A helical minibinder against a PfkB carbohydrate kinase domain

The starting design was a 76-residue minibinder that rested its second and third helices, with their neighbouring loops, on a largely helical surface of a carbohydrate kinase PfkB domain-containing protein from Ignavibacteriota. All structures and binding effects described here were computed and would need confirmation by experiment.

Target sequence: MRNLNVTAIGEILYDVYPDTKHLGGAPFNFIYHVWKISGNAGFISSVGNDDNGKEMLESLDSRGFPTAHIYIDREHPTGTVSVKLREDKIPEFLISPECSYDYLKLNDQSKTLIEEQTGLLYFGTLSARNETSRDTILSLLGNPNLKYFCDLNLRHDFYSTELIEMILQSCNLIKINKEELNKLKQFFQLDQSDTAAVQQLIDIYNIDMVGLTKGANGAELFTKNGSDKFKIELKKTVDTLGAGDAYSAIMCLGYLYNWEVGRINKTAVEFASEICAIDGAVPENDSFYRKYIKGFGIE

Starting binder sequence: MRDRYEGLSDEEWEEVRRQYEAALERVRREHPDWSEGYIAVAAQAAVFREWRRRLGLRPEYRNFVRGFKAFLRRLR

Co-folded model of the target and the binder:
């Protein structure tokens, strides 16, 4: 039987808006959804030894979320992403530099979690912007007993072509959006057609599954044997950063439970659309998850 | 047991092995603070990039990728 335990490694942070802040970070959002649906999840991250870090851990504890692999960094603050309005009235998203999640190093318990208990390791590229966390994350690649899932989630210039090459050669699952696919087309001289470009990546690098998210136009999910397109009319959209992470959670679970590609894509788009209807990336209300728990038959 | 539809010749695979060993040494020299795991992945990526440059996205590159991944698994 395939190991169904999922571990994410990377950032947890506050998304800071003018009047509110919400728990966020793509790896955290992803693994929180996986945890709520499946009941099995590991999360390797770090918070600062500061008020934000304390508040964050207390919030997670109160939800029953496992915090055993979230480190407290004495030297670097808890991560934040904030919105600032520039003079030209265009909002600017400021991702704080040198946060605790930039300096991950695994202790023995976290190594055991990965090596002995994990079936799939999820990561993104933001925490790999810093050499310390990049070394930690990339040194975990290449284990034949693991599946690897990367959401590219390219931010600003916090990535390199070399990093993307390491990801493509190493991952079984990849999630990208249209803008990221366009960058890959340029970097790797892929076909100009979206479908053909993704099929090239799958064929060349022997990737099991690629999710191409398209915002209001839904998503396309690709496997070695074909693809599925699905979209749903978005009736209420809250502009959140968590929709792609929600898609990734269903994509991951559907892959591990060996669902048919169309079922995965439809369910992932539906779940992502429901996340778009709330403030922040993760819901407070557990009733939200009941349909998905039943759908996977997890209990 | 070379097959013309499977990619590189035995001589080319020896070149790949030497390229990987050279890339390991170069990355270690340039980045003495990196872990061995990161050095390995970086050296691997350098070899993938070189052969992608040589072969483009032709079937021979796909076969190289699969063969080189198999070679790397044997080193573990």
């Amino acid at each position: 039987m395939r190991n169904l335990n999922v571990t994410a490694i990377g950032e947890i942070l506050y998304d800071v808006y003018p009047d509110t802040k919400h728990l966020g970070g793509a790896p955290f959002n992803f693994i929180y959804h996986v945890w709520k649906i499946s009941g099995n999840a590991g999360f390797i991250s770090s918070v600062g030894n500061d008020d934000n870090g304390k508040e964050m851990l207390e919030s997670l504890d109160s939800r029953g979320f496992p915090t055993a692999h979230i480190y407290i960094d004495r030297e670097h603050p808890t991560g934040t992403v904030s919105v600032k309005l520039r003079e030209d009235k265009i909002p600017e998203f400021l991702i704080s530099p040198e946060c605790s999640y930039d300096y991950l190093k695994l202790n023995d318990q976290s190594k055991t979690l990965i090596e002995e208990q994990t079936g799939l390791l999820y990561f993104g590229t933001l925490s790999a912007r810093n050499e310390t966390s990049r070394d930690t994350i990339l040194s975990l690649l290449g284990n034949p007993n693991l599946k690897y899932f990367c959401d590219l989630n390219l931010r600003h210039d916090f990535y390199s072509t070399e990093l993307i090459e390491m990801i493509l050669q190493s991952c079984n699952l990849i999630k990208i959006n249209k803008e990221e696919l366009n960058k890959l087309k340029q970097f790797f001289q892929l076909d100009q057609s979206d479908t053909a470009a993704v099929q090239q990546l799958i064929d060349i690098y022997n990737i099991d599954m690629v999710g191409l998210t398209k915002g209001a136009n839904g998503a396309e999910l690709f496997t070695k044997n074909g693809s599925d397109k699905f979209k749903i009319e978005l009736k209420k959209t809250v502009d959140t950063l968590g929709a792609g992470d929600a898609y990734s959670a269903i994509m991951c679970l559907g892959y591990l439970y060996n669902w048919e590609v169309g079922r995965i894509n439809k369910t992932a788009v539906e779940f992502a659309s429901e996340i778009c209807a709330i403030d922040g990336a993760v819901p407070e209300n557990d009733s939200f998850y009941r349909k998905y728990i039943k759908g996977f038959g997890i209990e | 047991m070379r097959d013309r539809y499977e990619g590189l010749s035995d001589e080319e695979w020896e070149e790949v092995r030497r390229q990987y060993e050279a890339a390991l040494e170069r990355v270690r020299r340039e980045h003495p603070d990196w872990s061995e795991g990161y050095i390995a992945v970086a050296a691997q990526a350098a070899v993938f990039r070189e052969w992608r440059r040589r072969l483009g996205l032709r079937p021979e590159y796909r076969n190289f990728v699969r063969g080189f991944k198999a070679f790397l698994r044997r080193l573990r």

At one end of the interface, binder residues W34, S35 and Y38 made hydrogen bonds to target E131, D135 and R134, respectively. In the middle, binder V41 lay against target L141 and M166, binder F48 covered target Q169, and binder R52 formed a salt bridge with target E165. At the other end, binder L57, Y61, R62 and V65 gathered around target I204. Each trial made one or more replacements in the binder and was compared with the best design so far, called the reference.

The first trial concerned R49S, which was predicted to hurt binding severely. In the binder's second helix, R49 had only grazed target E162, yet the serine variant could not be placed reliably on the target. So slight a contact did not explain the loss, although longer-range attraction between arginine and this acidic patch may have mattered.

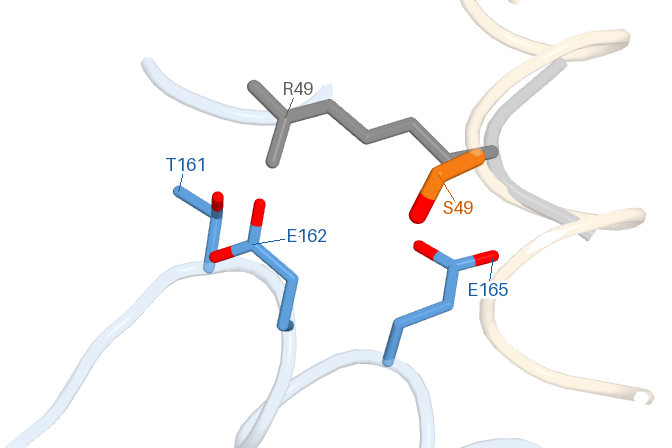
R49S, with the old side chain in gray, the new one in orange, and target T161, E162 and E165 in blue. Here and below, any dashes link polar atoms that lie close in one sampled model; the description keeps to bonds found in a majority of the models.

The S35Y variant was predicted to bind far less tightly than the reference. From the loop before the second helix, binder S35 had hydrogen-bonded to target D135 through both backbone and side chain. With tyrosine, no dependable bound arrangement emerged. Serine holds its hydroxyl close to the backbone, and a long aromatic side chain probably could not reproduce that compact grip on a carboxylate.

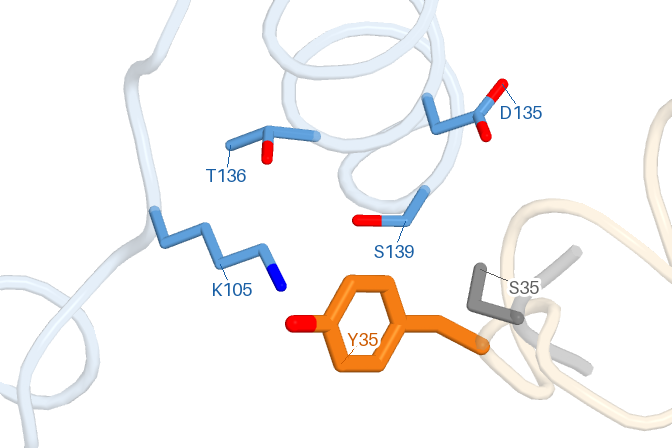
S35Y beside target K105, D135, T136 and S139.

For the Y61M variant, the modelled interface bound better, and this design became the reference. Y61, in the binder's third helix, had leaned on target I204, whereas methionine hardly reached it. Binder R62 also lost contact with target I204, binder R66 lost its salt bridge to target D203, and binder K69 stopped packing against target Q169. These losses left the improvement unexplained.

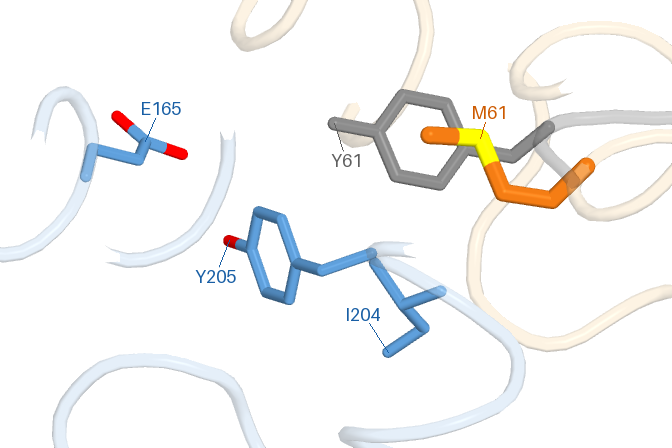
Y61M with target E165, I204 and Y205.

Much weaker binding was computed for W34I+L57N. Both positions lay in binder loops, where W34 had donated a hydrogen bond to target E131 and L57 had rested against target I204. The variant found no convincing position on the target. Isoleucine lacks a side-chain donor and asparagine is a poor hydrophobic partner, so either replacement could have been responsible.

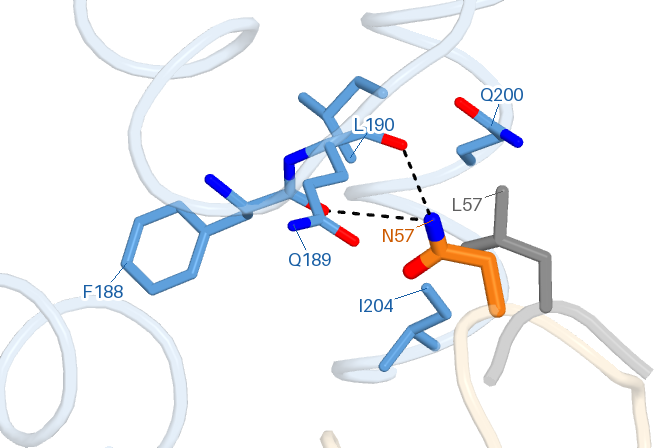
L57N near target F188, L190, Q200 and I204.

The R49D+V65I variant, modelled with the target, appeared to be a far weaker binder. In the reference, binder R49 skirted target E162 and E165, while V65 in the binder's third helix touched target Y205. The new complex was too uncertain to interpret. Aspartate may have been repelled by the glutamates, or isoleucine may have crowded its site, but the effects could not be separated.

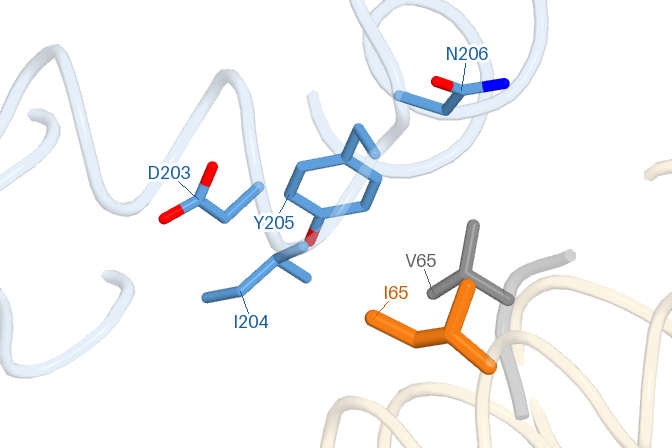
V65I beside target D203, I204, Y205 and N206.

The next trial returned to R49S, now alongside M61, and it was again predicted to hurt binding badly. The arginine's marginal contacts with target E162 and E165 gave way to a complex with no trustworthy geometry. The repetition supported the inference that a positive charge here helped even without a close salt bridge.

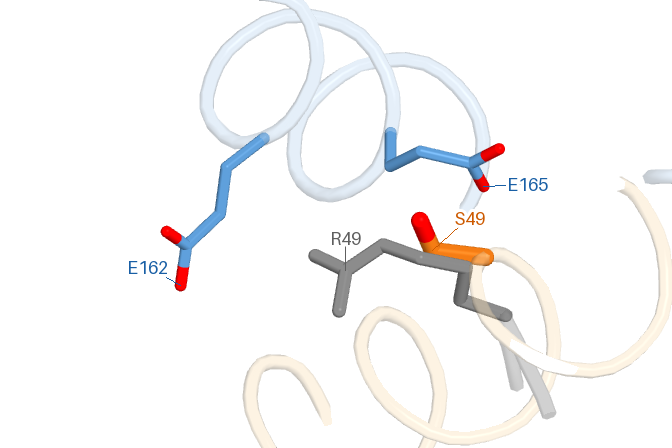
R49S with target E162 and E165.

The D33F variant was expected to bind much less tightly than the reference. D33, in the binder loop leading into the second helix, had only brushed target D135, and the phenylalanine variant had no well-defined binding mode. The contacts offered no explanation, though a large hydrophobic ring might have disturbed the loop that presented W34 and S35.

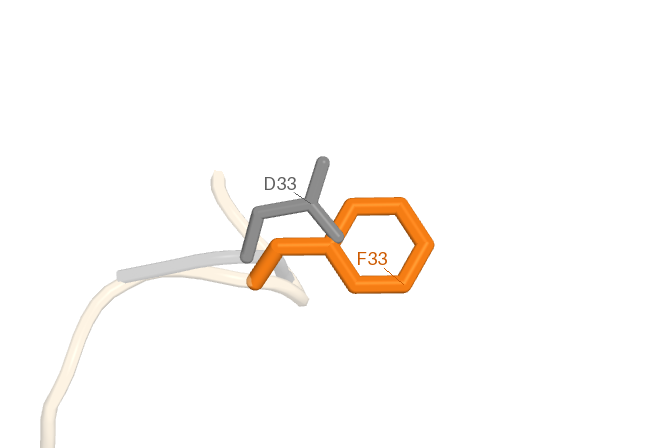
D33F laid onto the earlier design's pose, with no target residue near enough to draw.

For L57Q+V65N, the interface was predicted to bind far worse. Binder L57 had packed against target I204, but glutamine merely skimmed that residue and target Q200. At binder position 65, asparagine traded valine's contact with target Y205 for hydrogen bonds to the target backbone at I204 and Y205, and contact with target N206. The new polar bonds apparently did not repay the lost hydrophobic packing, although neither replacement was tested alone.

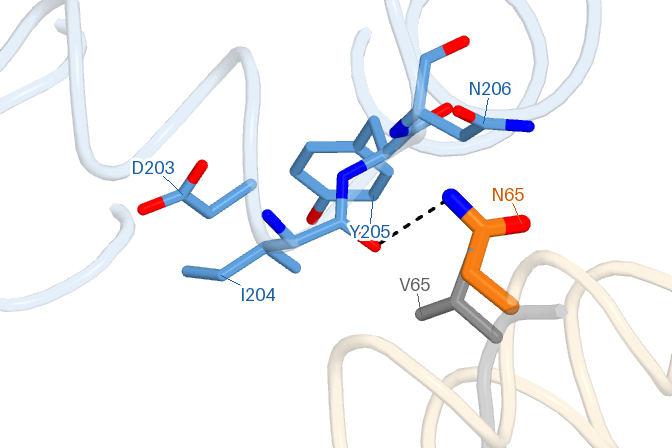
V65N with target D203, I204, Y205 and N206.

The computation for L57G gave much weaker binding. Glycine removed the binder side chain that had met target I204, and the variant's placement became unreliable. This single replacement suggested that the leucine mattered in itself, through hydrophobic contact or by restraining its loop, in keeping with the paired trials that had made this position polar.

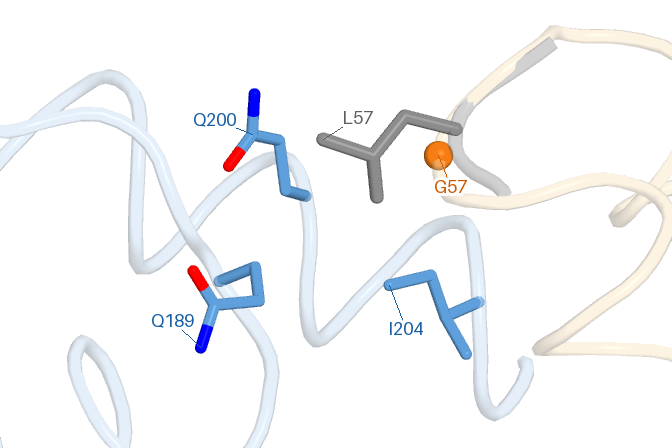
L57G laid onto the earlier design's pose, near target Q189, Q200 and I204.

Modelled in the complex, G7P+F48N appeared to be a stronger binder, and both replacements joined Y61M in the reference. Binder position 7, in a loop, had no lasting target contact before or after. In the binder's second helix, F48 had lain against target Q169, I204 and Y205, whereas asparagine hydrogen-bonded to Q169. That target glutamine also gained a backbone hydrogen bond with binder V41 and contact with binder Q44, while binder A45 met target E165. The smaller side chain plausibly let the helix settle closer, but a contribution from the proline could not be excluded.

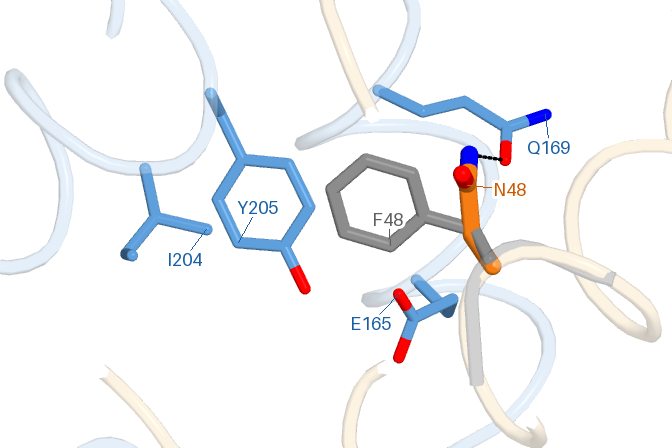
F48N among target E165, Q169, I204 and Y205.

Then came W34K, which was predicted to hurt binding greatly. Lysine kept contact with target E131 and exchanged the tryptophan's hydrogen bond for a salt bridge. However, binder Y38 lost its hydrogen bond to target R134 and its packing against target R134 and M166. The rigid indole may have helped to seat the nearby tyrosine, a role that a complementary charge did not fill.

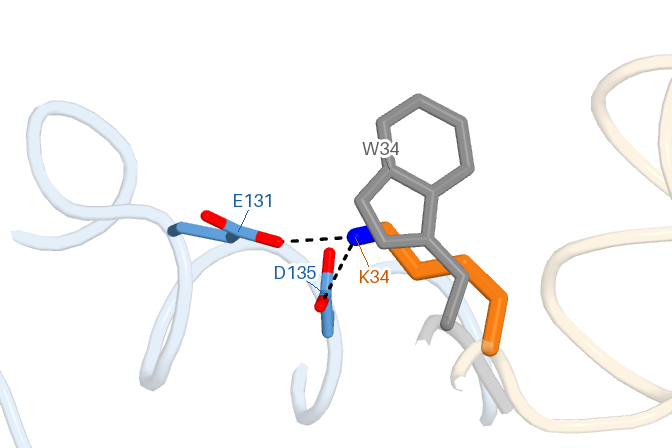
W34K beside target E131 and D135.

The A45L variant was computed to bind far less tightly than the reference. A45, in the binder's second helix, had fitted against target E165 and M166 and made a backbone hydrogen bond to target Q169. No credible complex was obtained with leucine, probably because the helix approached too closely here to admit a larger side chain.

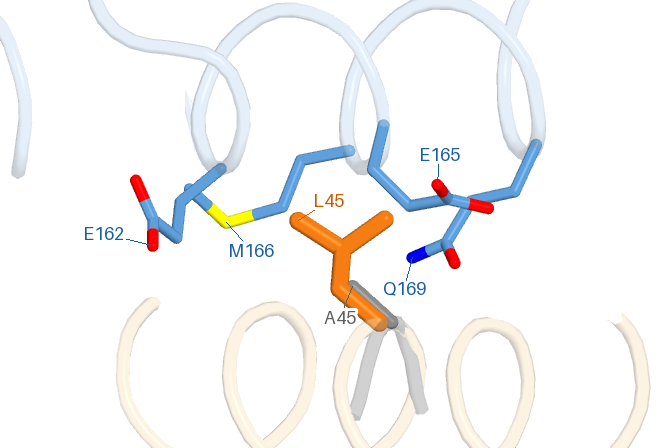
A45L laid onto the earlier design's pose, with target E162, E165, M166 and Q169.

For A42G, the modelled interface bound worse. Alanine and glycine at this second-helix position both made only glancing contact with target M166, but the surroundings shifted. Binder W34, V41 and A45 lost packing against target E131, L141 and E165, respectively. In exchange, binder W34 reached target M166, binder R49 formed a salt bridge with target E165, and binder R62 met target N206. Glycine's flexibility may have loosened the helix and changed its seating.

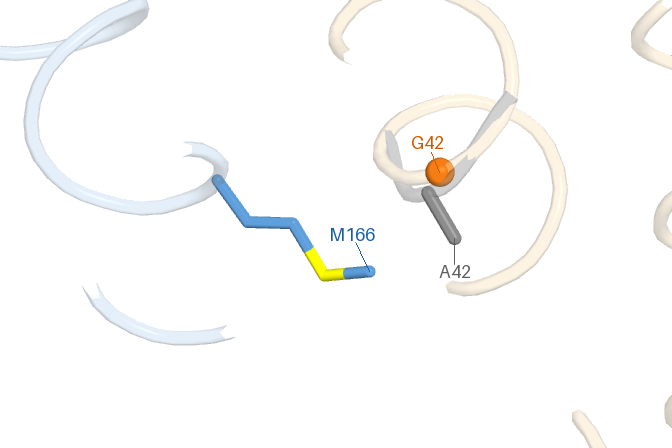
A42G next to target M166.

Much weaker binding was computed for Y38F+R62P. Y38, in the binder's second helix, had hydrogen-bonded to target R134 and nestled among target R134, D135, L138 and M166. Binder R62 had formed a salt bridge with target D203. The variant could not be positioned with any certainty. Loss of the hydroxyl, loss of the charge, or distortion of the third helix by proline could each have contributed.

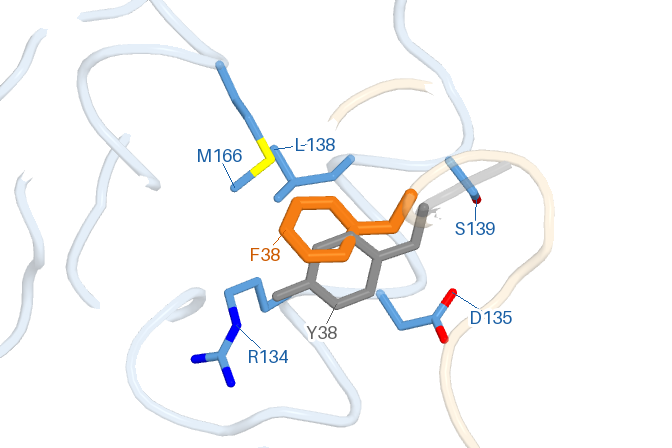
Y38F laid onto the earlier design's pose, among target R134, D135, L138 and M166.

The Y38Q+L57M variant seemed a weaker binder in the modelled complex. Glutamine touched target L138 and S139 but gave up the tyrosine's other contacts. Nearby, binder W34 lost its hold on target E131, and binder S35 lost its backbone hydrogen bond to target D135. Methionine kept the leucine's contacts with target L190 and I204, added target F188 and Y205, and made a backbone hydrogen bond to target Q200, while binder R66 bonded to the backbone of target D203. The losses around binder position 38 presumably outweighed these gains.

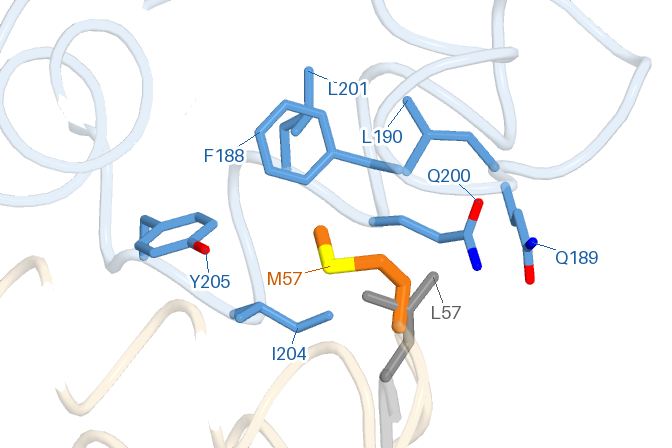
L57M among target F188, L190, Q200, I204 and Y205.

The best design overall carried G7P+F48N+Y61M. It was predicted to bind far better than the start, and its interface was modelled with confidence.

Final binder sequence: MRDRYEPLSDEEWEEVRRQYEAALERVRREHPDWSEGYIAVAAQAAVNREWRRRLGLRPEMRNFVRGFKAFLRRLR

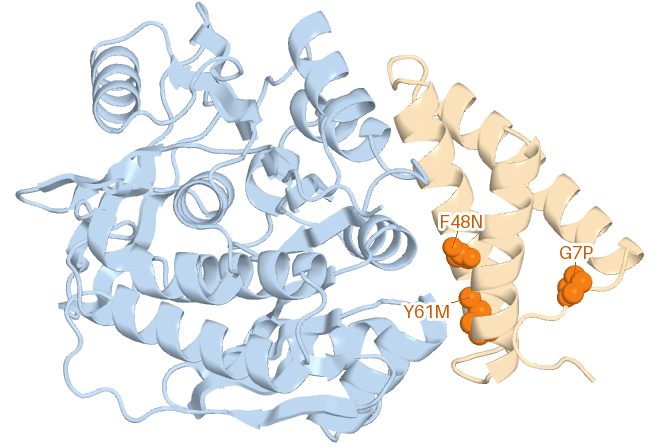
The final complex, with the target in pale blue, the binder in pale orange, and the side chains changed from the start as orange spheres.

The predictions favored a binder that held three neighbouring parts of this target. At target E131, R134 and D135, they favored the binder's indole at W34, small hydroxyl side chain at S35 and phenolic ring at Y38, although Y38 was only changed in pairs. Across target E165, M166 and Q169, they favored a closely seated binder helix, with V41 for packing, alanines at 42 and 45, and a small amide at 48, the last tested only together with P7. Binder R49 and the untested R52 supplied positive charge beside the target's glutamates. Around target L190, I204 and Y205, the preferred binder offered hydrophobic L57, M61 and V65, with R62 paired to target D203.

The predictions disfavored bulk at binder positions 33, 35 and 45, lysine at 34, glycine at 42 or 57, loss of the arginine at 49, and polar side chains at 57 and 65 together. An added salt bridge or hydrogen bond did not improve predicted binding when the packing around binder Y38 or L57 was lost with it.